The site on the phage XkdN-like protein poses a mixed chemical problem. Its helices expose aliphatic and aromatic side chains among small polar ones, while the adjoining strands and loops carry lysines and aspartates. A binder has to cover the nonpolar surface without leaving polar groups buried and unpaired. The binder here is a nanobody (VHH). All structures and binding effects described are computational predictions, with no experimental measurements behind them.

Target sequence: MSLTAFLKENVPNPFDEVNFVVSERFRDENGDPVAWKLRAMNPEKSLLSSDNAMCIDKKGNADFKVSAYYKNIVVNSVVFPNLYDKSLQDSYNVMSPDDLLNVMLNSREFNRLLKKCQEINGLDKDFDILKDEVKN

Starting nanobody: QVKLEESGGGLVQAGRSLRLSCAASEHLSSSYITGWFRQAPGKERESVAVIIGDGFFISYADSVKGRFTISRDNAKKTLYLQMNSLKPEDTAVYYCAAKGPGPGSAWSWGQGTQVTVSS

Here is the predicted structure of the unmutated complex.
């Protein structure tokens, strides 16, 4: 049985970068909007993102933080700008990628970015089966 | 709205197993956040396990890691919680819940099923 179908050179890269203009507020020297670069998460990042969203509150109760889950998807899918870059974080007076997203983007911009991140990670491909299952 | 119905609860001896089921009234897309939660007497409800997609994200409370397994069968519109090595502190009403995609969607909750673990 040949492994040819699985060789790297014979399969599309599952982690190709995708360009996406999150906001036209981010512009280059020529005044042109700068796209963000996004990439689907590998299994390691996905597992860590899941673990980091299950928190312990002050009473010792486990609390799945939906907002942390969404931020984890975004932080782990963004390749450019580097949300961990210290000079970028310092320019917004924050010390984490989560805090950076919170001050760098308004809600509309964040939701646009989140939606795109969900799409490239395959979390947005399902159709509403109720529309397809009407039997009358 | 999505309706959720739990089953499989009961009284079991410590160290034994139970499997909870949660039937959804309609297909839930892979972008839904689905999970199991529990509320012990006199305590606030807490998260037990969450599954998103076909297992793209799975997360467990530290107290149940290694003992409980969440899974989802989209063809049957059913969410499962396999509970092994049960302890008396697992005694609670167990709820399944689902939240649609996006920050603005609300959680839908089942009616709950009682799990009682005797020592």

Residues are numbered sequentially along each chain, without an antibody numbering scheme. In the starting model, the nanobody's three CDR loops lie mainly against the target's helices, and framework residues 44, 46 and 47 meet its strand region. Each variant is made from and compared with the reference, the best design so far, which is initially the starting nanobody. Changes are always in the binder.

## Phe56→Tyr

Phe56→Tyr in CDR2 gives a predicted binder about equal to the reference. The phenylalanine packs against target Met41, Asn121 and Leu123, whereas the more polar tyrosine only grazes target Ser46. Binder Phe57 picks up target Leu123, perhaps in compensation, but leaves Ser49 and Ile73. The reference stays.

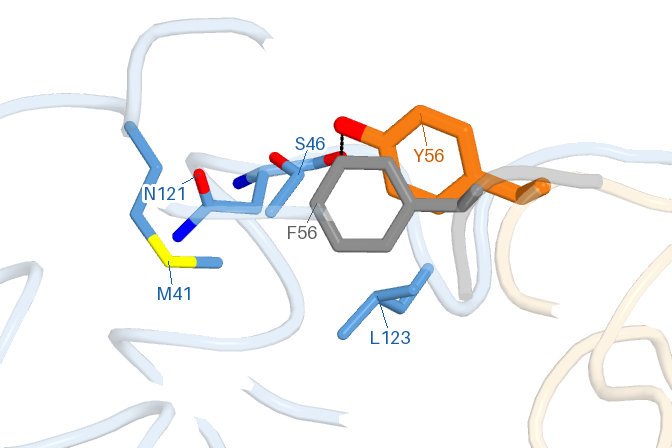
Phe56→Tyr near target Met41, Ser46, Asn121 and Leu123, with the old side chain gray, the new one orange and target residues blue. Only one of the repeated predictions is pictured each time, with dashes for its possible hydrogen bonds; the discussion ignores those that don't recur across predictions.

## Lys99→Ala

With Lys99→Ala in CDR3, the nanobody is a poorer predicted binder. The lysine packs against target Val66, and the variant cannot be placed reliably on the target. Lysine's long hydrocarbon stem can cover a nonpolar neighbor that alanine's methyl group probably cannot reach. Lys99 is retained.

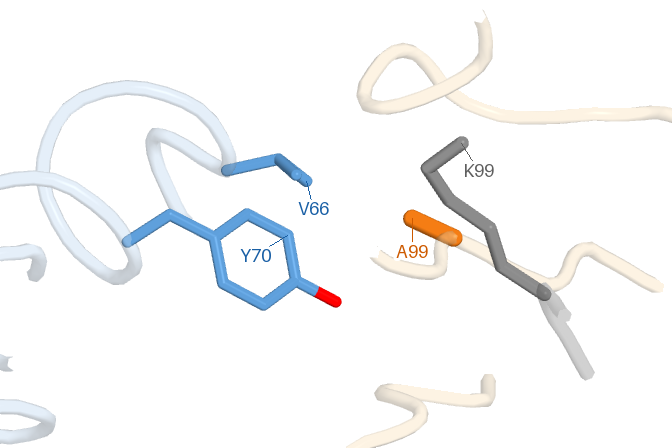
Lys99→Ala beside target Val66 and Tyr70.

## Ser59→Asp

Ser59→Asp in CDR2 makes a much poorer predicted binder. The serine donates a hydrogen bond to the backbone of target Ser50 and packs against Ser50 and Met54. No dependable binding mode emerges with aspartate, which ordinarily cannot donate that bond and would bring a negative charge close to a backbone carbonyl.

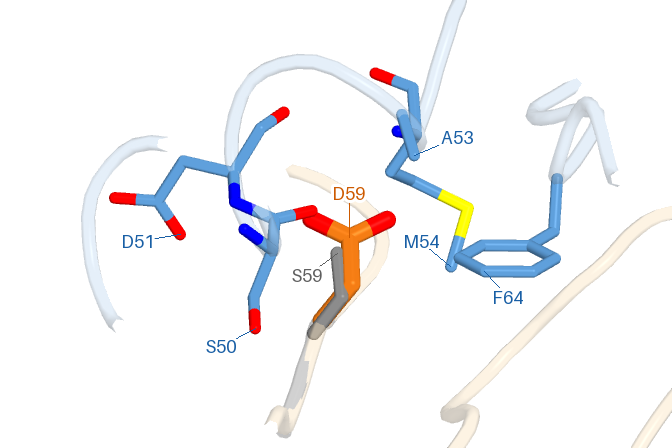
Ser59→Asp, overlaid on the reference pose, with target Ser50, Asp51, Met54 and Phe64.

## Ser59→Val and Trp107→Ile

Combining Ser59→Val with Trp107→Ile in CDR3 yields a much poorer predicted binder, whose position on the target is uncertain. Valine lacks the hydroxyl that bonds to target Ser50, and isoleucine offers less surface than the tryptophan that rests on target Val66. Either loss could be responsible, and neither change is kept.

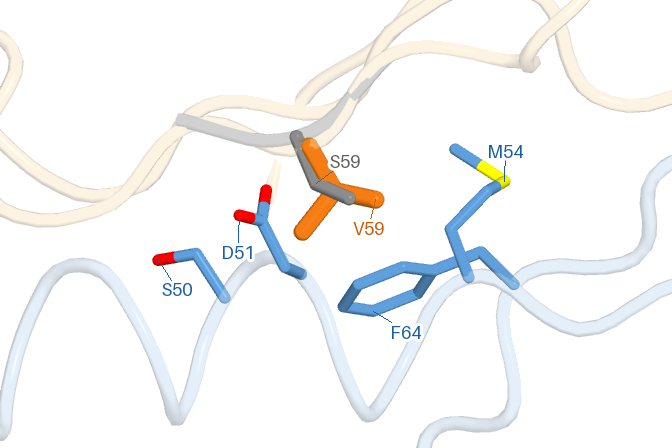
Ser59→Val, overlaid on the reference pose, with target Ser50, Asp51, Met54 and Phe64.

## Ile33→Val and Ile52→Val

The variant carrying Ile33→Val in CDR1 and Ile52→Val in CDR2 is a much poorer predicted binder. In the reference, Ile33 touches target Val66, Tyr69 and Tyr70, and Ile52 also meets Tyr69. The variant has no well-defined complex. Each change removes one carbon, which may loosen the packing around Tyr69, but this pair cannot separate their effects.

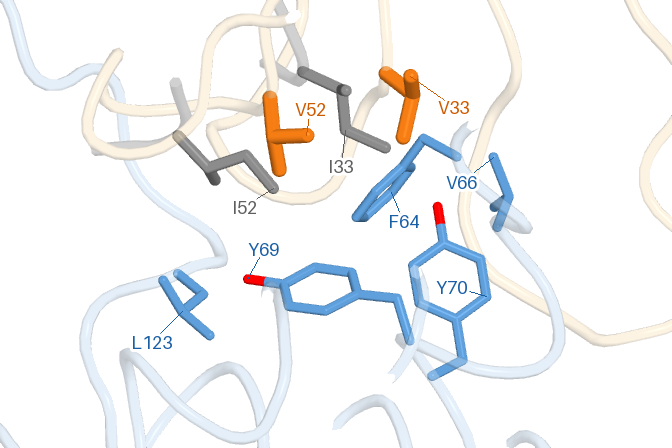
Ile33→Val and Ile52→Val with target Val66, Tyr69, Tyr70 and Leu123.

## Ile33→Val

On its own, Ile33→Val also produces a much poorer predicted binder, again without a reliable pose. This change suffices to account for the preceding result, leaving the effect of Val52 unknown. Isoleucine's extra carbon appears to be needed to fill the space against target Val66, Tyr69 and Tyr70. The reference keeps both isoleucines.

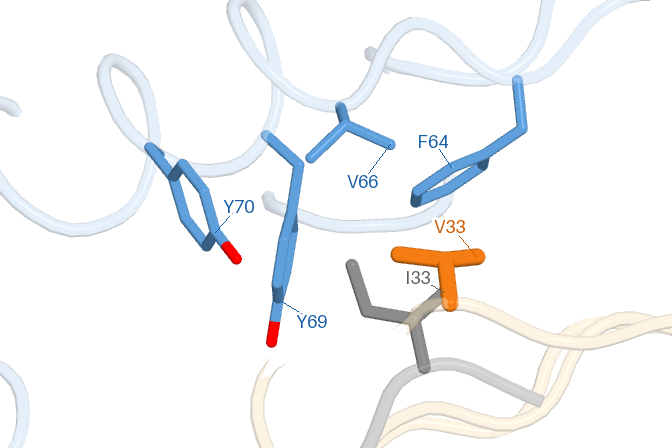
Ile33→Val with target Phe64, Val66, Tyr69 and Tyr70.

## Phe57→Leu

A much poorer predicted binder results from Phe57→Leu in CDR2. The ring spans a broad patch formed by target Met41, Ser46, Ser49, Ser50, Tyr69 and Ile73, and with leucine the docking becomes uncertain. Hydrophobicity alone thus seems insufficient: the patch probably needs the ring's size and flat face. Phe57 stays.

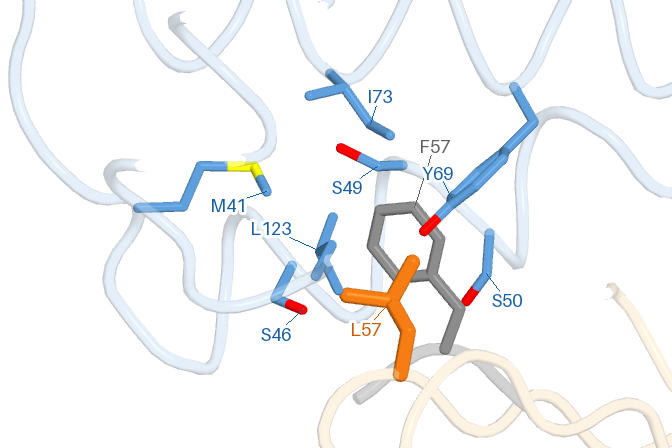
Phe57→Leu among target Met41, Ser46, Ser49, Ser50, Tyr69 and Ile73.

## Ser31→Tyr and Gly100→Ile

Together, Ser31→Tyr in CDR1 and Gly100→Ile in CDR3 give a much poorer predicted binder. The original residues only brush the target, at Leu123 and Tyr70 respectively, so lost contacts hardly explain why the variant has no convincing pose. Added bulk may crowd the interface or distort either loop. Both changes are dropped.

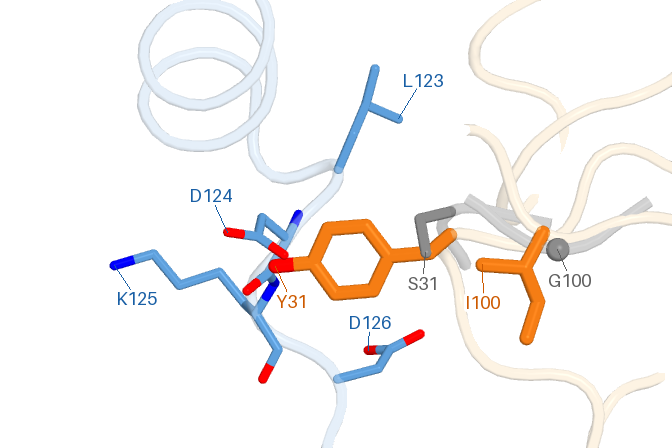
Ser31→Tyr and Gly100→Ile, overlaid on the reference pose, with target Leu123, Asp124, Lys125 and Asp126.

## Pro103→Trp

Pro103→Trp in CDR3 leaves the nanobody neither a better nor a poorer predicted binder. Proline packs against target Tyr70 and Asn111. Tryptophan keeps Tyr70, reaches Ser67 and Phe110, and bonds to Asn111 through its backbone. Binder His27 also gains a hydrogen bond to target Asp126, but binder Phe56 and Phe57 both lose target Met41. Gains and losses appear to cancel, and Pro103 remains.

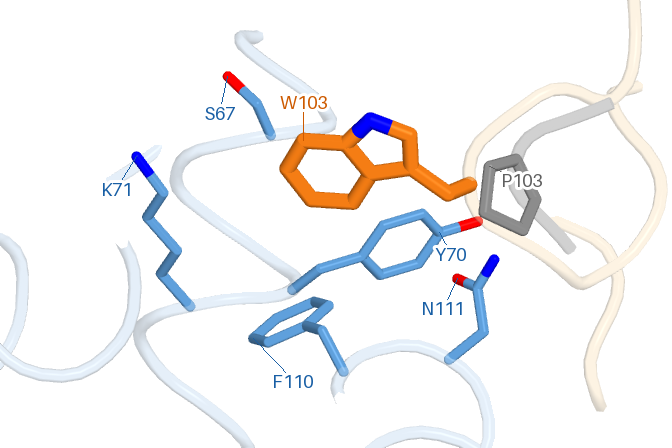
Pro103→Trp with target Ser67, Tyr70, Phe110 and Asn111.

## Ser30→Gly

Ser30→Gly in CDR1 makes the nanobody a better predicted binder. The serine's backbone hydrogen bond to target Asp126 disappears, and glycine only skims Leu123 and Lys125. However, binder Ser31 now packs against target Leu123 and shares a backbone hydrogen bond with it. Binder Phe57 exchanges target Met41 and Ser46 for Phe64. The benefit is plausibly indirect, with CDR1 settling differently against the target loop. This variant becomes the reference.

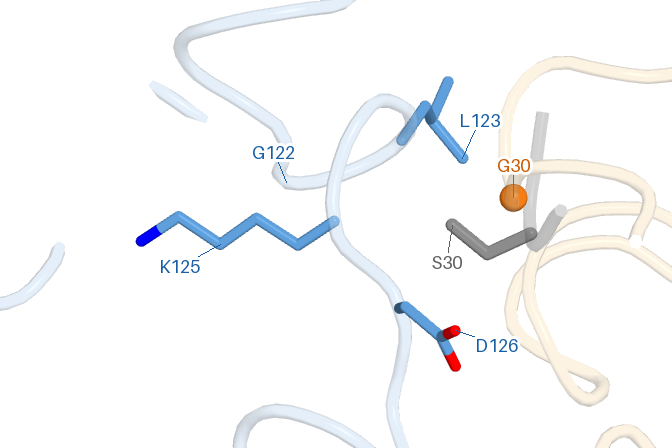
Ser30→Gly beside target Gly122, Leu123, Lys125 and Asp126.

## Pro101→Gly

With Pro101→Gly in CDR3, the variant is a comparable predicted binder to the new reference. Proline makes only slight contact with target Tyr70. Glycine, which is more flexible and has a free backbone NH, forms backbone hydrogen bonds to target Tyr70 and Gln118, while binder Phe56 gains target Ile73. The cost of ordering a looser loop may offset these additions. The reference is unchanged.

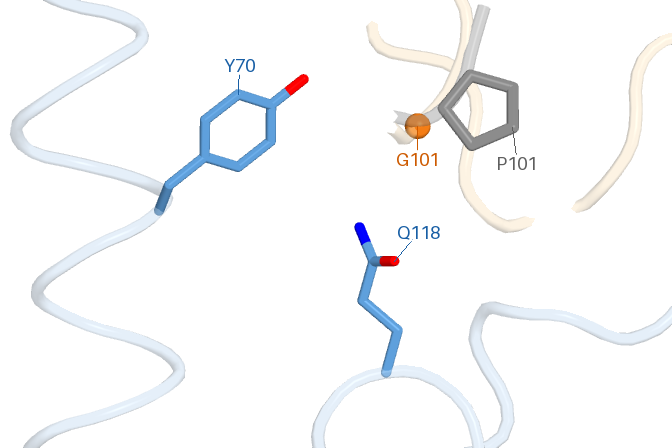
Pro101→Gly with target Tyr70 and Gln118.

## Gly30→Val and Ser31→Glu

Gly30→Val paired with Ser31→Glu is a much poorer predicted binder, and its placement is unresolved. In the reference, Gly30 lies lightly against target Leu123 and Lys125, and Ser31 pairs with the Leu123 backbone. A branched valine could disturb that arrangement, as could a glutamate near the target's acidic Asp124 and Asp126. Neither is isolated here, and neither is kept.

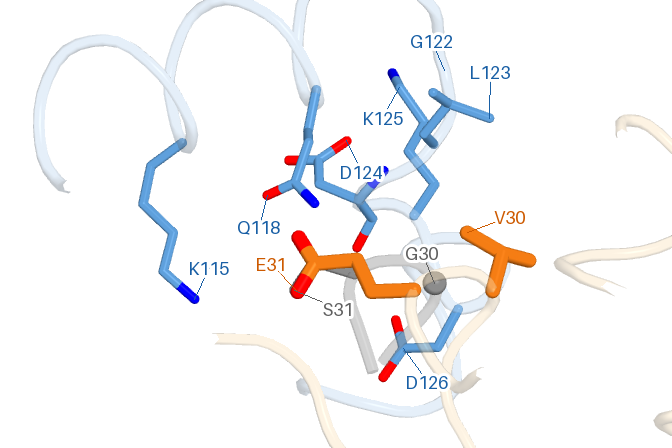
Gly30→Val and Ser31→Glu with target Leu123, Asp124, Lys125 and Asp126.

## Ser31→Thr and Lys99→Leu

Introducing Ser31→Thr and Lys99→Leu gives a much poorer predicted binder with no settled binding mode. Threonine adds a methyl group where serine sits close against target Leu123. Leucine is nonpolar enough for target Val66 but lacks lysine's reach and amino group. The earlier alanine result makes position 99 a suspect without clearing position 31. Both original residues stay.

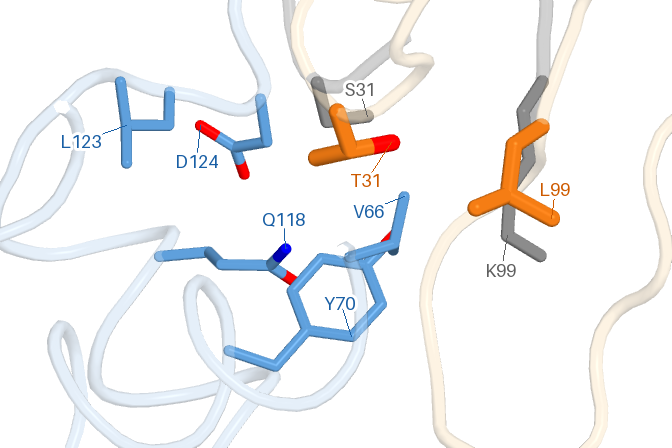
Ser31→Thr and Lys99→Leu with target Val66, Tyr70, Gln118 and Leu123.

## Gly30→Arg and Asp54→Asn

Gly30→Arg, together with Asp54→Asn in CDR2, gives a predicted binder on a par with the reference. Where glycine makes little contact, arginine hydrogen-bonds to the backbone of target Gly122 and Lys125, packs against Lys125 and Asp126, and bonds to Asp126 through its own backbone. Asn54 loosens the aspartate's contact with target Phe127. Binder Phe56 loses target Met41, Asn121 and Leu123, while binder Phe57 gains Met41, Ser46 and Leu123. Position 30 can evidently hold a long side chain in this pairing, but with no net gain the reference stands.

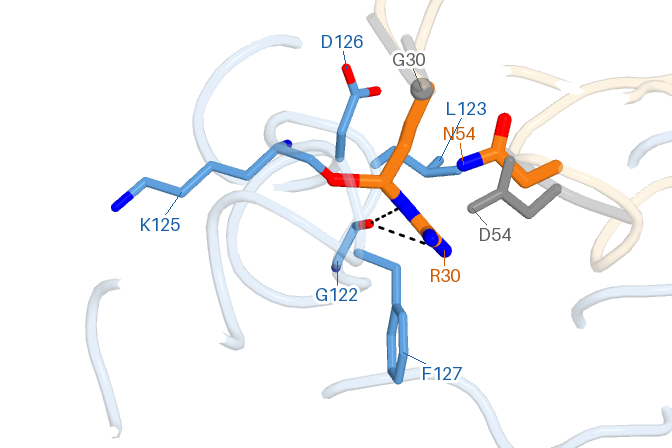
Gly30→Arg and Asp54→Asn with target Gly122, Lys125, Asp126 and Phe127.

## Pro101→Gly and Gly102→Leu

The combination of Pro101→Gly and Gly102→Leu in CDR3 is a much better predicted binder. Leu102 preserves the glycine's backbone hydrogen bond to target Tyr70 and adds packing against Leu114 and Lys115. Gly101 replaces proline's faint contact with a backbone hydrogen bond to target Gln118. Binder Ile52, Phe56 and Phe57 gain target Leu123, Ile73 and Ala53, respectively, while binder Ile33 loses target Val66.

Because Pro101→Gly alone makes no clear difference, the gain probably comes from leucine covering target Leu114 and the hydrocarbon stem of Lys115. Whether it needs the neighboring glycine is untested. Both changes enter the reference.

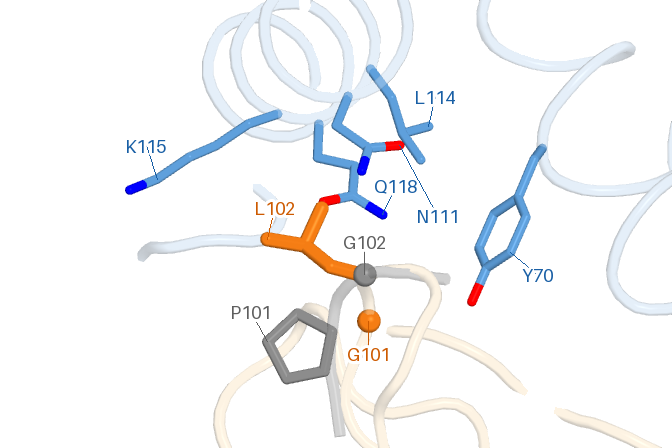
Pro101→Gly and Gly102→Leu with target Tyr70, Leu114, Lys115 and Gln118.

## Gly30→Ser and Ile33→Val

Gly30→Ser with Ile33→Val is a much poorer predicted binder and cannot be docked with confidence. In the current reference, Gly30 shares a backbone hydrogen bond with target Leu123, and Ile33 packs against target Tyr69 and Tyr70. Both replacements are the less favorable option in earlier single comparisons, Val33 by the wider margin, so both may contribute. They are discarded.

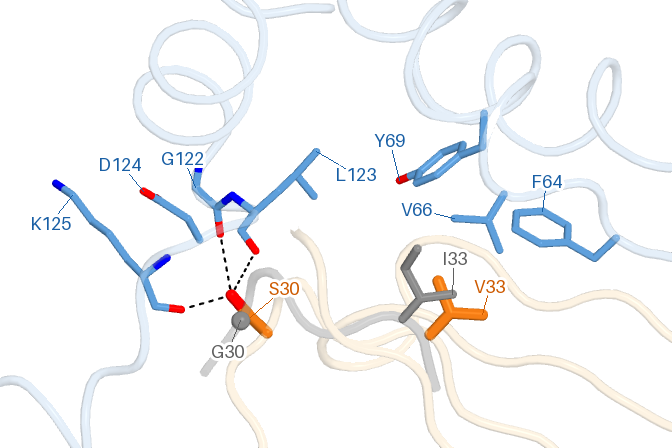
Gly30→Ser and Ile33→Val with target Val66, Tyr69, Leu123 and Lys125.

## Ile52→Phe and Gly101→Val

Ile52→Phe and Gly101→Val together make a much poorer predicted binder, for which no trustworthy complex is obtained. Ile52 lies against target Tyr69 and Leu123, where a rigid ring may not fit. Valine could restrict the backbone shape that lets Gly101 bond to target Gln118. Their separate effects are unknown, and the reference holds.

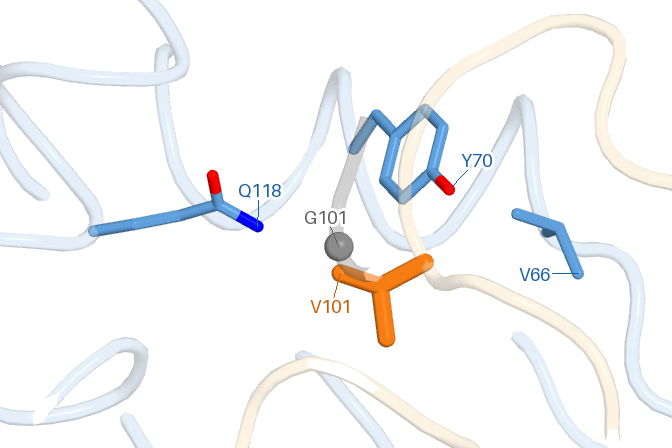
Gly101→Val near target Val66, Tyr70 and Gln118.

## Phe57→Arg

Phe57→Arg gives a much poorer predicted binder. The ring's packing against target Ser49, Ser50, Ala53, Phe64 and Tyr69 is replaced by a hydrogen bond to target Ser46, and the nanobody shifts. Binder Gly30, Ser31 and Ile52 lose contacts with target Leu123. Binder Ile33 regains target Val66, and the backbones of Gly100 and Gly101 bond to target Tyr70, apparently without making up the loss. Like leucine, arginine seems unable to stand in for the aromatic ring.

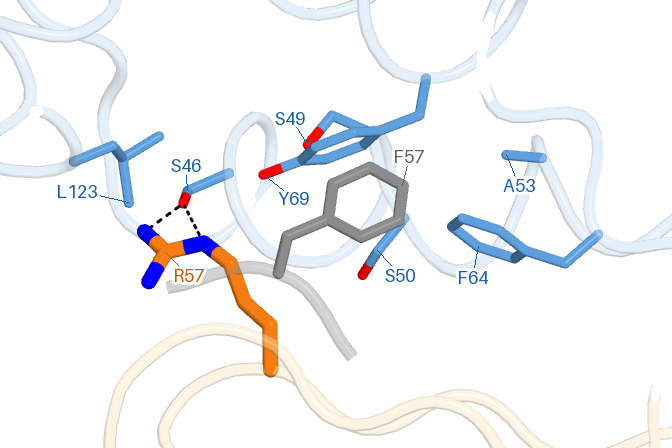
Phe57→Arg among target Ser46, Ser49, Ser50, Ala53, Phe64 and Tyr69.

## The resulting design

The best design carries Ser30→Gly, Pro101→Gly and Gly102→Leu. It is a much better predicted binder than the starting nanobody, and its interface is modelled with confidence.

Final nanobody: QVKLEESGGGLVQAGRSLRLSCAASEHLSGSYITGWFRQAPGKERESVAVIIGDGFFISYADSVKGRFTISRDNAKKTLYLQMNSLKPEDTAVYYCAAKGGLPGSAWSWGQGTQVTVSS

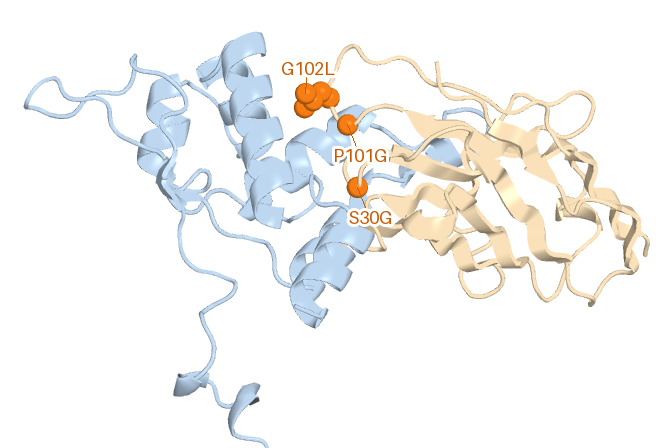
The final complex, with the target pale blue, the binder pale orange and side chains that differ from the start shown as orange spheres.

## What the target asks of a binder

The predictions favor closely fitted nonpolar side chains around target Phe64, Tyr69 and Tyr70, notably the binder's aromatic Phe57 and full-length Ile33. They favor a hydrogen-bond donor such as Ser59 facing the backbone of target Ser50, and the long Lys99, which packs against target Val66 and, in the final model, bonds to Tyr70. In CDR3, they favor Leu102 against target Leu114 and Lys115, accompanied by Gly101. In CDR1, Gly30 and Ser31 suit backbone pairing with target Leu123.

Binder Ile52 and Trp107 add nonpolar packing, but are changed only in pairs. Framework Glu44 forms a salt bridge with target Lys59, and binder Glu46 and Ser47 bond to the backbone of the target's strand, although their importance is untested. Binder positions 56 and 103 accept tyrosine and tryptophan, respectively, without predicted benefit.

The predictions argue against shortening binder residues 33 or 99, replacing the ring at 57 with leucine or arginine, and placing aspartate at 59. Larger residues at 31 also warrant caution, though each appears only alongside another change. Added contacts are not enough in themselves, since several variants gain hydrogen bonds without becoming better predicted binders.